A minibinder against a Mycobacteriales carrier domain-containing protein

The target is a carrier domain-containing protein from Mycobacteriales, possibly one domain of it: MTADAAVAERVRKLVYAMAPDPQGPAEDSQRLIEDLGFDSLRLMELTVVLERSFGLPRYKPEQLVGVRRVGEVIALVATALAAGEQS

The starting binder has 69 residues: PEEIIRALRRNGYDTDGMDDMVLGFMIIFLEDKMRRYGLTAEEAYDRHRDEFLRDLRKMLAIAAARAAQ

This is the structural model for those sequences.
């Protein structure tokens, strides 16, 4: 639970650092493209940063479909970290 | 993304042999245009082809640099 909060905070900071159009305090409901100004290229760059920052295996394209909001990025990272630790 | 994959294959892209990062870019690009403008995958590709190809060139350069690391 505490580790989950730390992961969420770090993901929020990385997303906002890379957002072309950051808007006020980070909220998990913000949409990556419509609210924060990401385009497809910037989103792919974000996935590389996340993979490197958290030591994740490379994401498959189908894992990224439907990830539209900051909270969904957090869930994606948290799920990948939990899967890696269960082995 | 089945509709997107079919549209890409119909337009000559080898989705099975393609780098996953490049494929991810293509899927996200077309999905965004489909959602934003209410288009099919083929319409999204046809109407936004010039932008798609410009960004694809940049994505290919990024993927090549990543593979060289």
């Amino acid at each position: 639970m505490t580790a989950d909060a730390a992961v969420a905070e770090r993901v929020r900071k990385l997303v906002y650092a890379m957002a072309p159009d950051p808007q006020g305090p980070a909220e998990d409901s913000q949409r990556l493209i419509e609210d924060l100004g990401f385009d497809s290229l910037r989103l792919m760059e974000l996935t590389v940063v996340l993979e490197r920052s958290f030591g994740l295996p490379r994401y498959k394209p189908e894992q990224l479909v439907g990830v539209r909001r900051v909270g969904e990025v957090i869930a994606l990272v948290a799920t990948a970290l939990a899967a890696g630790e269960q082995s | 993304p089945e509709e997107i994959i079919r549209a890409l294959r119909r337009n000559g892209y080898d989705t099975d042999g393609m780098d996953d990062m490049v494929l991810g870019f293509m899927i996200i690009f077309l999905e965004d245009k489909m959602r934003r403008y209410g288009l099919t995958a083929e319409e999204a590709y046809d109407r936004h082809r010039d932008e798609f190809l410009r960004d694809l060139r940049k994505m290919l350069a990024i993927a090549a640099a990543r593979a060289a690391q």

The site is mostly helical. Target Leu41, Leu43, Met44, Val48, Pro61 and Leu64 offer a nonpolar surface beside Ser40, with charges such as Glu34, Glu51 and Arg58 nearby. The binder meets it with its second and third helices. All structures and binding effects here are computed, and none has been tested experimentally.

The first mutant pairs Phe25→Met with Met59→Leu and is predicted to bind worse than the starting design. Binder Phe25, on helix 2, and Met59, on helix 3, both rest against target Leu41 and Met44. The mutant cannot be placed reliably, perhaps because that shared packing is altered from both sides.

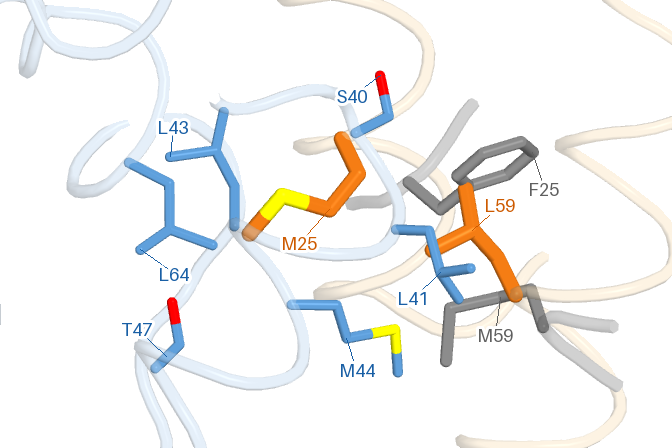
Phe25→Met and Met59→Leu near target Ser40, Leu41 and Met44, with old side chains gray, new ones orange and target residues blue. Each close-up shows one of several predicted models, with close polar atoms joined by dashes; the discussion ignores those that don't recur across predictions.

With Asp20→Glu and Met59→Phe, predicted binding weakens sharply. Binder Asp20, on helix 2, forms a salt bridge with target Lys60 and touches Pro61. A longer acid might fit poorly there, or a rigid ring at 59 might crowd target Leu41 and Met44, but there is no dependable pose to tell us.

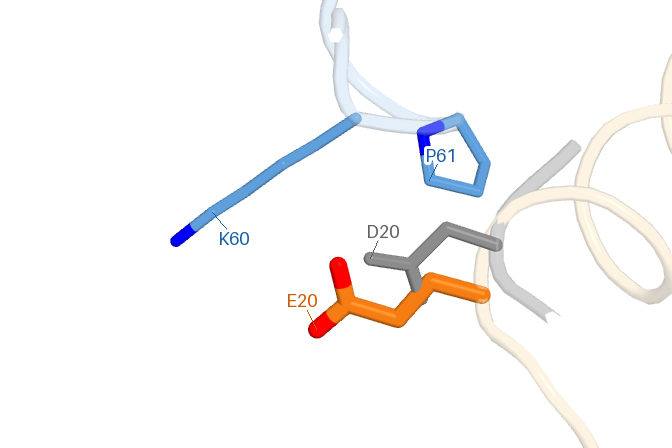
Asp20→Glu beside target Lys60 and Pro61.

For the binder carrying Ile28→Asp and Gln69→Thr, modelled association is strongly disfavored relative to the running best. Binder Ile28, on helix 2, lies against target Ser40 and Leu64, while the terminal Gln69 only grazes target Arg52. Burying a carboxylate is a plausible cost, though the mutant's placement is uncertain and neither change is isolated.

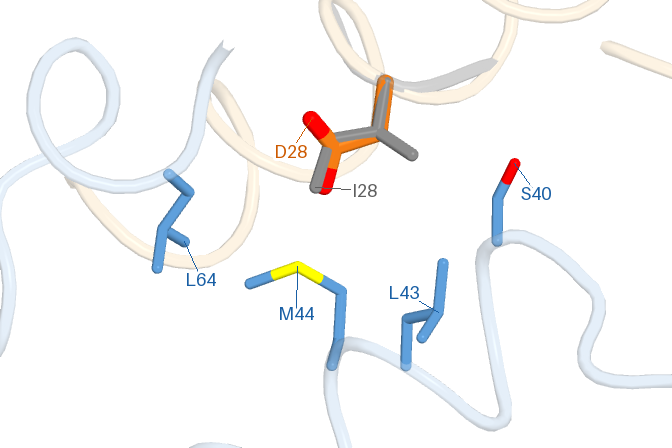
Ile28→Asp laid onto the earlier design's pose, near target Ser40 and Leu64.

Arg35→Trp lowers the expected affinity. This helix 2 arginine pairs with target Glu34 and leans on Arg68 despite their like charge. Tryptophan keeps no steady contact, suggesting that the salt bridge is worth more than relief from the repulsion.

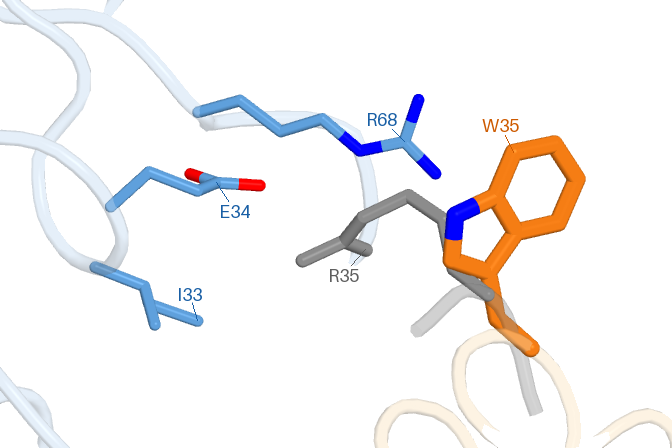
Arg35→Trp near target Ile33, Glu34 and Arg68.

Gly24→Phe with Phe29→Tyr gives a large gain in predicted affinity, and both helix 2 changes enter the running best. Glycine hardly reaches target Met44 and Pro61, whereas the new ring packs against both and against Leu64. Binder Tyr29 still touches target Ser40 but lacks the earlier backbone hydrogen bond. Elsewhere, binder Arg66 gains a hydrogen bond to the backbone of target Tyr59, and binder Asp20 loses its salt bridge. Covering nonpolar surface is a likely explanation, although the two changes arrive together.

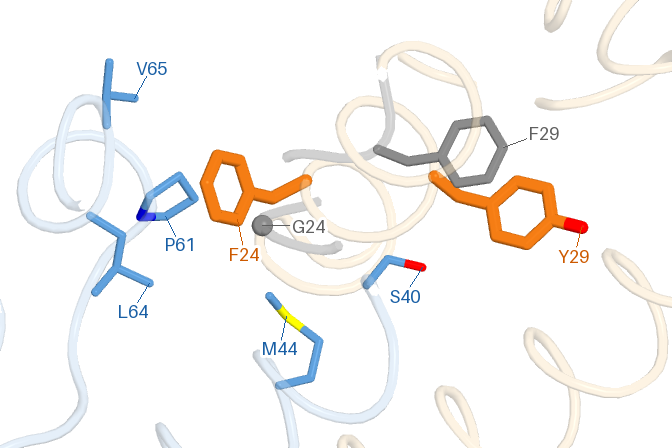
Gly24→Phe and Phe29→Tyr near target Ser40, Met44, Pro61 and Leu64.

Met21→Leu is predicted to bind about as well as the running best and is not kept. This helix 2 position trades target Pro61 and Leu64 for Met44, apparently an even exchange of nonpolar packing in this setting.

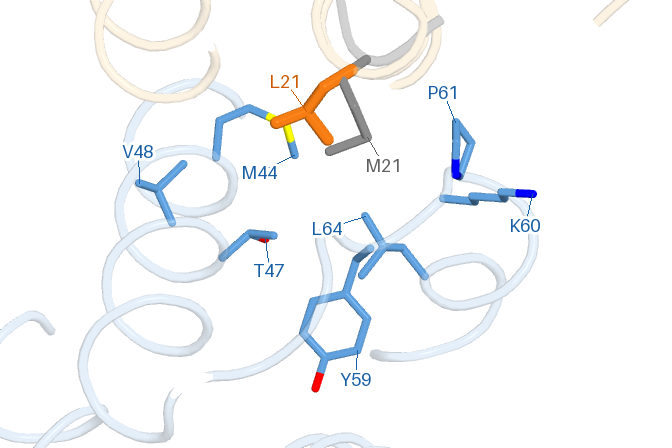
Met21→Leu near target Met44, Pro61 and Leu64.

With Phe24→Leu and Arg66→Lys, computed binding falls steeply. Both look conservative, but leucine offers less surface to target Met44, Pro61 and Leu64. Binder Arg66, on helix 3, ties together target Glu51, Arg58 and the Tyr59 backbone, which lysine's shorter reach and single amine may not manage. No reliable pose emerges, and either change could be responsible.

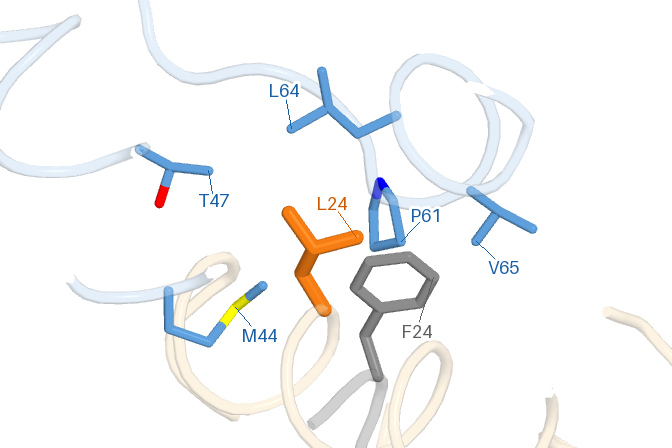
Phe24→Leu near target Met44, Pro61 and Leu64.

For the mutant with Tyr29→Gln and Arg66→Ala, predicted association is far less favorable than for the running best. Alanine cannot form the salt bridge to target Glu51, and glutamine replaces the ring lying on target Ser40. Both losses may contribute to the lack of a well-defined complex.

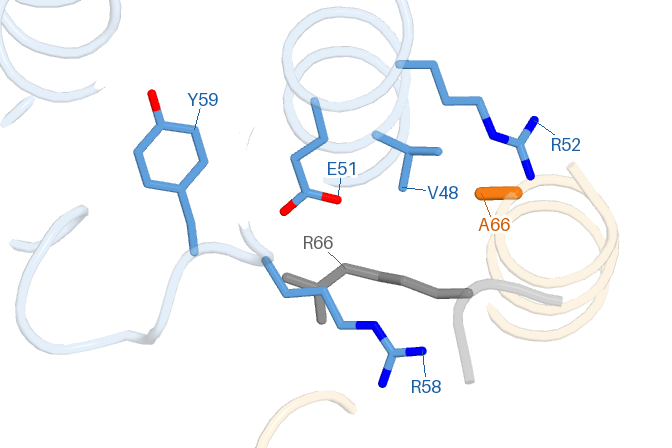
Arg66→Ala laid onto the earlier design's pose, near target Glu51, Arg58 and Tyr59.

Changing the binder by Asp20→Glu and Glu51→Gln greatly worsens the expected affinity. Binder Glu20 still touches target Pro61 but now sits close to target Glu62, so repulsion may contribute. The binder's position 51, on helix 3, has no steady target contact before or after, so contacts cannot explain any part it plays.

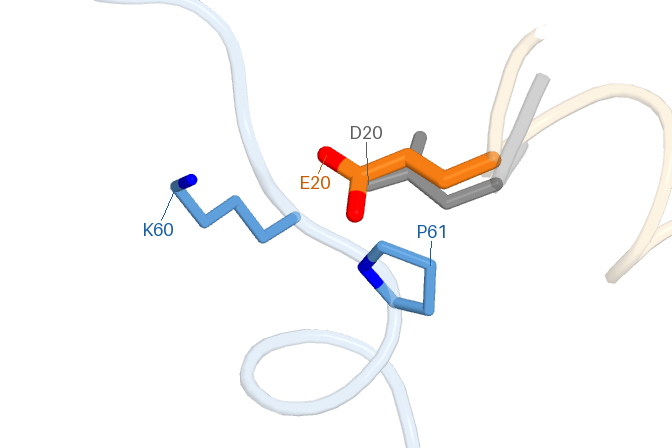
Asp20→Glu near target Lys60 and Pro61.

Gln69→Trp brings a large loss in predicted affinity. In the running best, this terminal glutamine hydrogen-bonds to target Arg52 and makes a backbone hydrogen bond with Arg58. Tryptophan instead lies against target Val48 and Arg52, and that packing seems a poor substitute for the polar links.

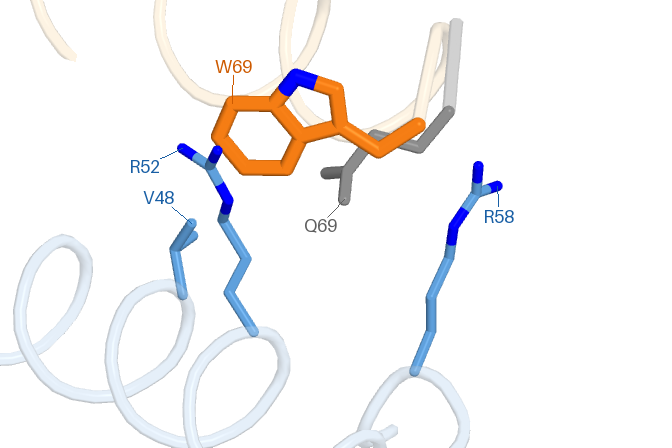
Gln69→Trp near target Val48, Arg52 and Arg58.

Ile62→Met with Ala67→Glu, both on helix 3, is predicted to make binding far worse. Binder Ile62 only brushes target Leu41, Glu45 and Val48, and binder Ala67 has a backbone hydrogen bond with target Arg58. An acid near that arginine looks reasonable, yet the mutant finds no convincing pose. The contacts do not explain why.

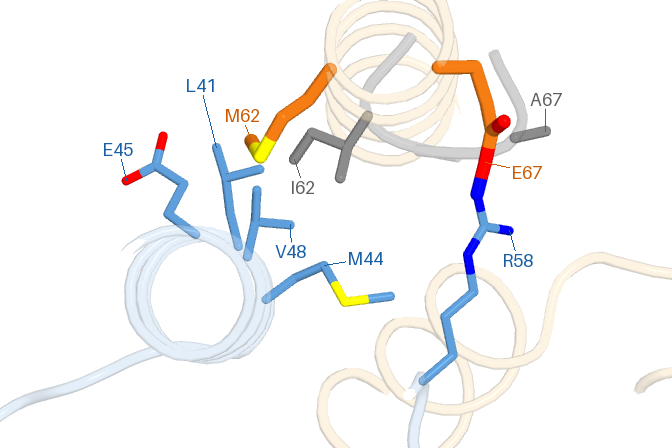
Ile62→Met and Ala67→Glu near target Leu41, Glu45, Val48 and Arg58.

With Ile28→Trp and Arg66→Trp, modelled binding weakens greatly. An indole at 28 may be too bulky beside target Ser40, and one at 66 has no charge to pair with target Glu51. The placement is too uncertain to separate these possibilities.

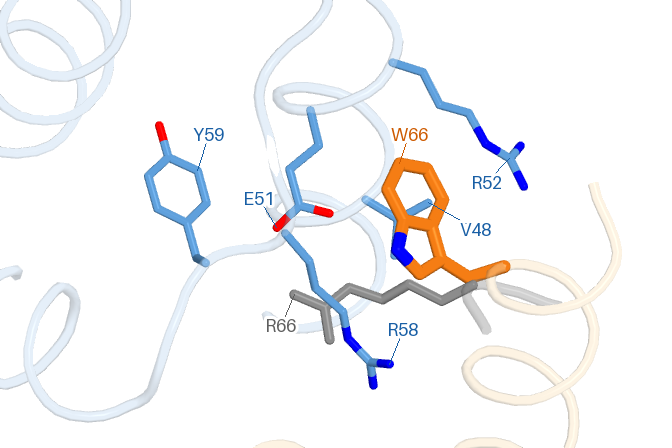
Arg66→Trp near target Glu51, Arg58 and Tyr59.

For the binder carrying Phe25→Met and Met26→Leu, predicted association is favored over the running best, and both changes are kept. Binder Met25 retains target Ser40 and Met44, exchanges Leu41 for Leu43, and adds a backbone hydrogen bond to Ser40. Position 26 has no steady target contact either way. Binder Met59 now reaches target Ser40 and Leu41, and target Met44 gains binder Ile62 while losing Phe24. A flexible methionine may let the helices settle differently, though an indirect effect of Leu26 is possible. Phe25→Met fares worse in the first mutant, with Leu59 and without Phe24, so its company probably matters.

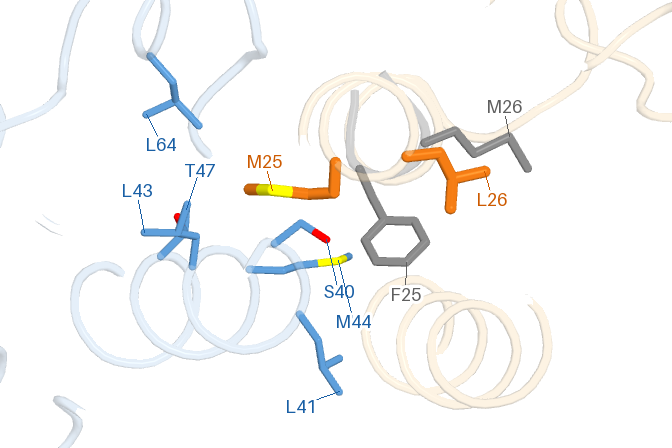
Phe25→Met and Met26→Leu near target Ser40, Leu41, Leu43 and Met44.

Met21→Leu, tried on this new background, improves the expected affinity and is carried forward. Methionine here spreads over target Met44, Lys60, Pro61 and Leu64, while leucine touches only Met44, so added contact cannot explain the gain. The less flexible leucine may cost less to hold in place, but its earlier neutral result suggests that any benefit depends on the changes at 25 and 26.

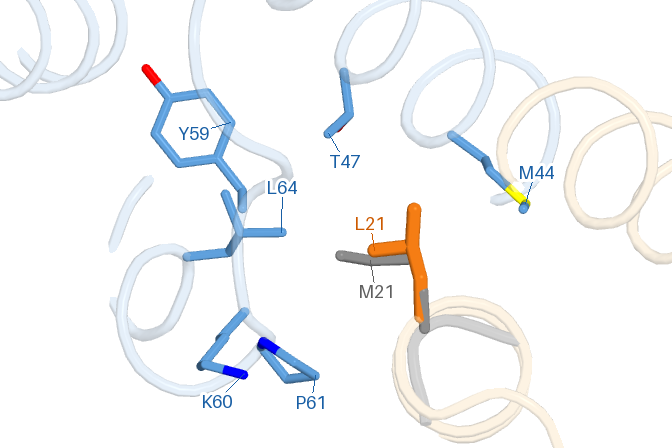
Met21→Leu near target Met44, Lys60, Pro61 and Leu64.

Phe24→Asp gives a large predicted loss of affinity. The ring now covers target Pro61, Leu64 and Val65, and aspartate yields no trustworthy pose. Presumably this nonpolar patch offers a charged group nothing in return for shedding its water.

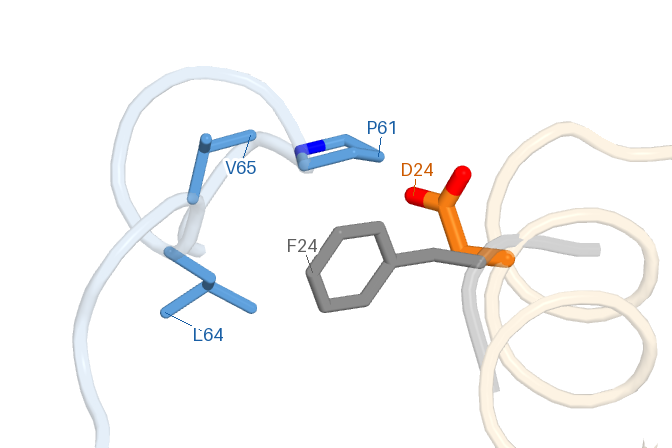
Phe24→Asp laid onto the earlier design's pose, near target Pro61, Leu64 and Val65.

Phe24→Val is predicted to bind far worse than the running best. Valine keeps target Pro61 and Leu64 but misses Val65. Binder Leu21 picks up target Thr47, while binder Asp55 leaves target Leu41. Taken with the aspartate result, this suggests that position 24 needs size as well as nonpolar character.

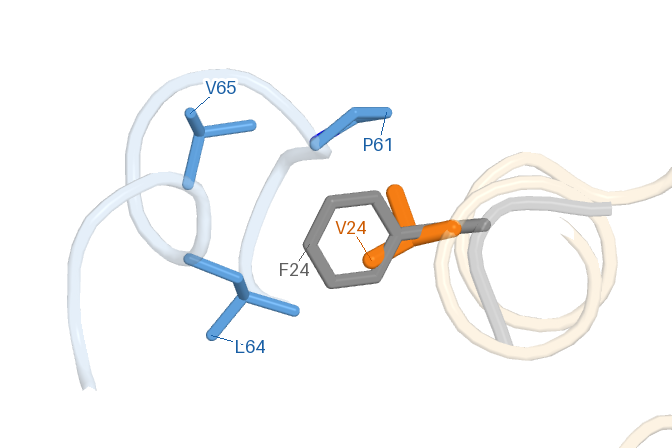
Phe24→Val near target Pro61, Leu64 and Val65.

The best design overall carries Met21→Leu, Gly24→Phe, Phe25→Met, Met26→Leu and Phe29→Tyr. Its interface is modelled with confidence, and it is predicted to bind far better than the start: PEEIIRALRRNGYDTDGMDDLVLFMLIIYLEDKMRRYGLTAEEAYDRHRDEFLRDLRKMLAIAAARAAQ

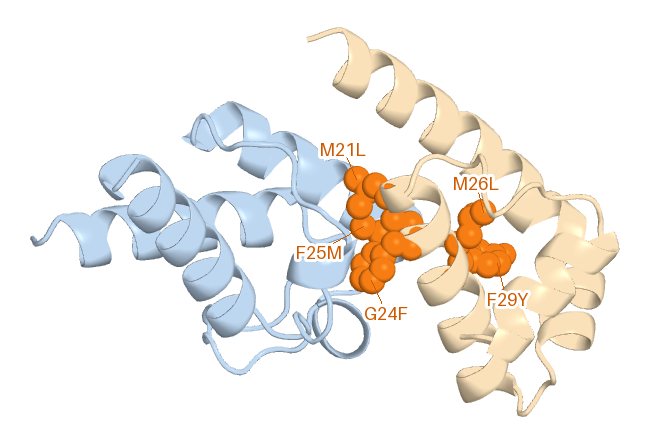
The final complex, with the target pale blue, the binder pale orange and side chains that differ from the start as orange spheres.

The predictions favor a nonpolar binder face with polar links at its end. On helix 2, that means a large aromatic at 24 over target Pro61, Leu64 and Val65, methionine at 25 (alongside Leu26) against target Ser40, Leu43 and Met44, and, in that setting, leucine at 21. Binder Ile28, Met59 and Ile62 complete the packing around target Ser40, Leu41 and Met44, though they are only ever changed alongside another residue. The favored polar groups are binder Arg66, for target Glu51 and the Tyr59 backbone, and binder Gln69, for target Arg52. The predictions argue against a small or charged residue at 24, against tryptophan in place of the polar side chains at 35 and 69 and, less certainly, against glutamate at 20, charge or bulk at 28, and replacing Arg66.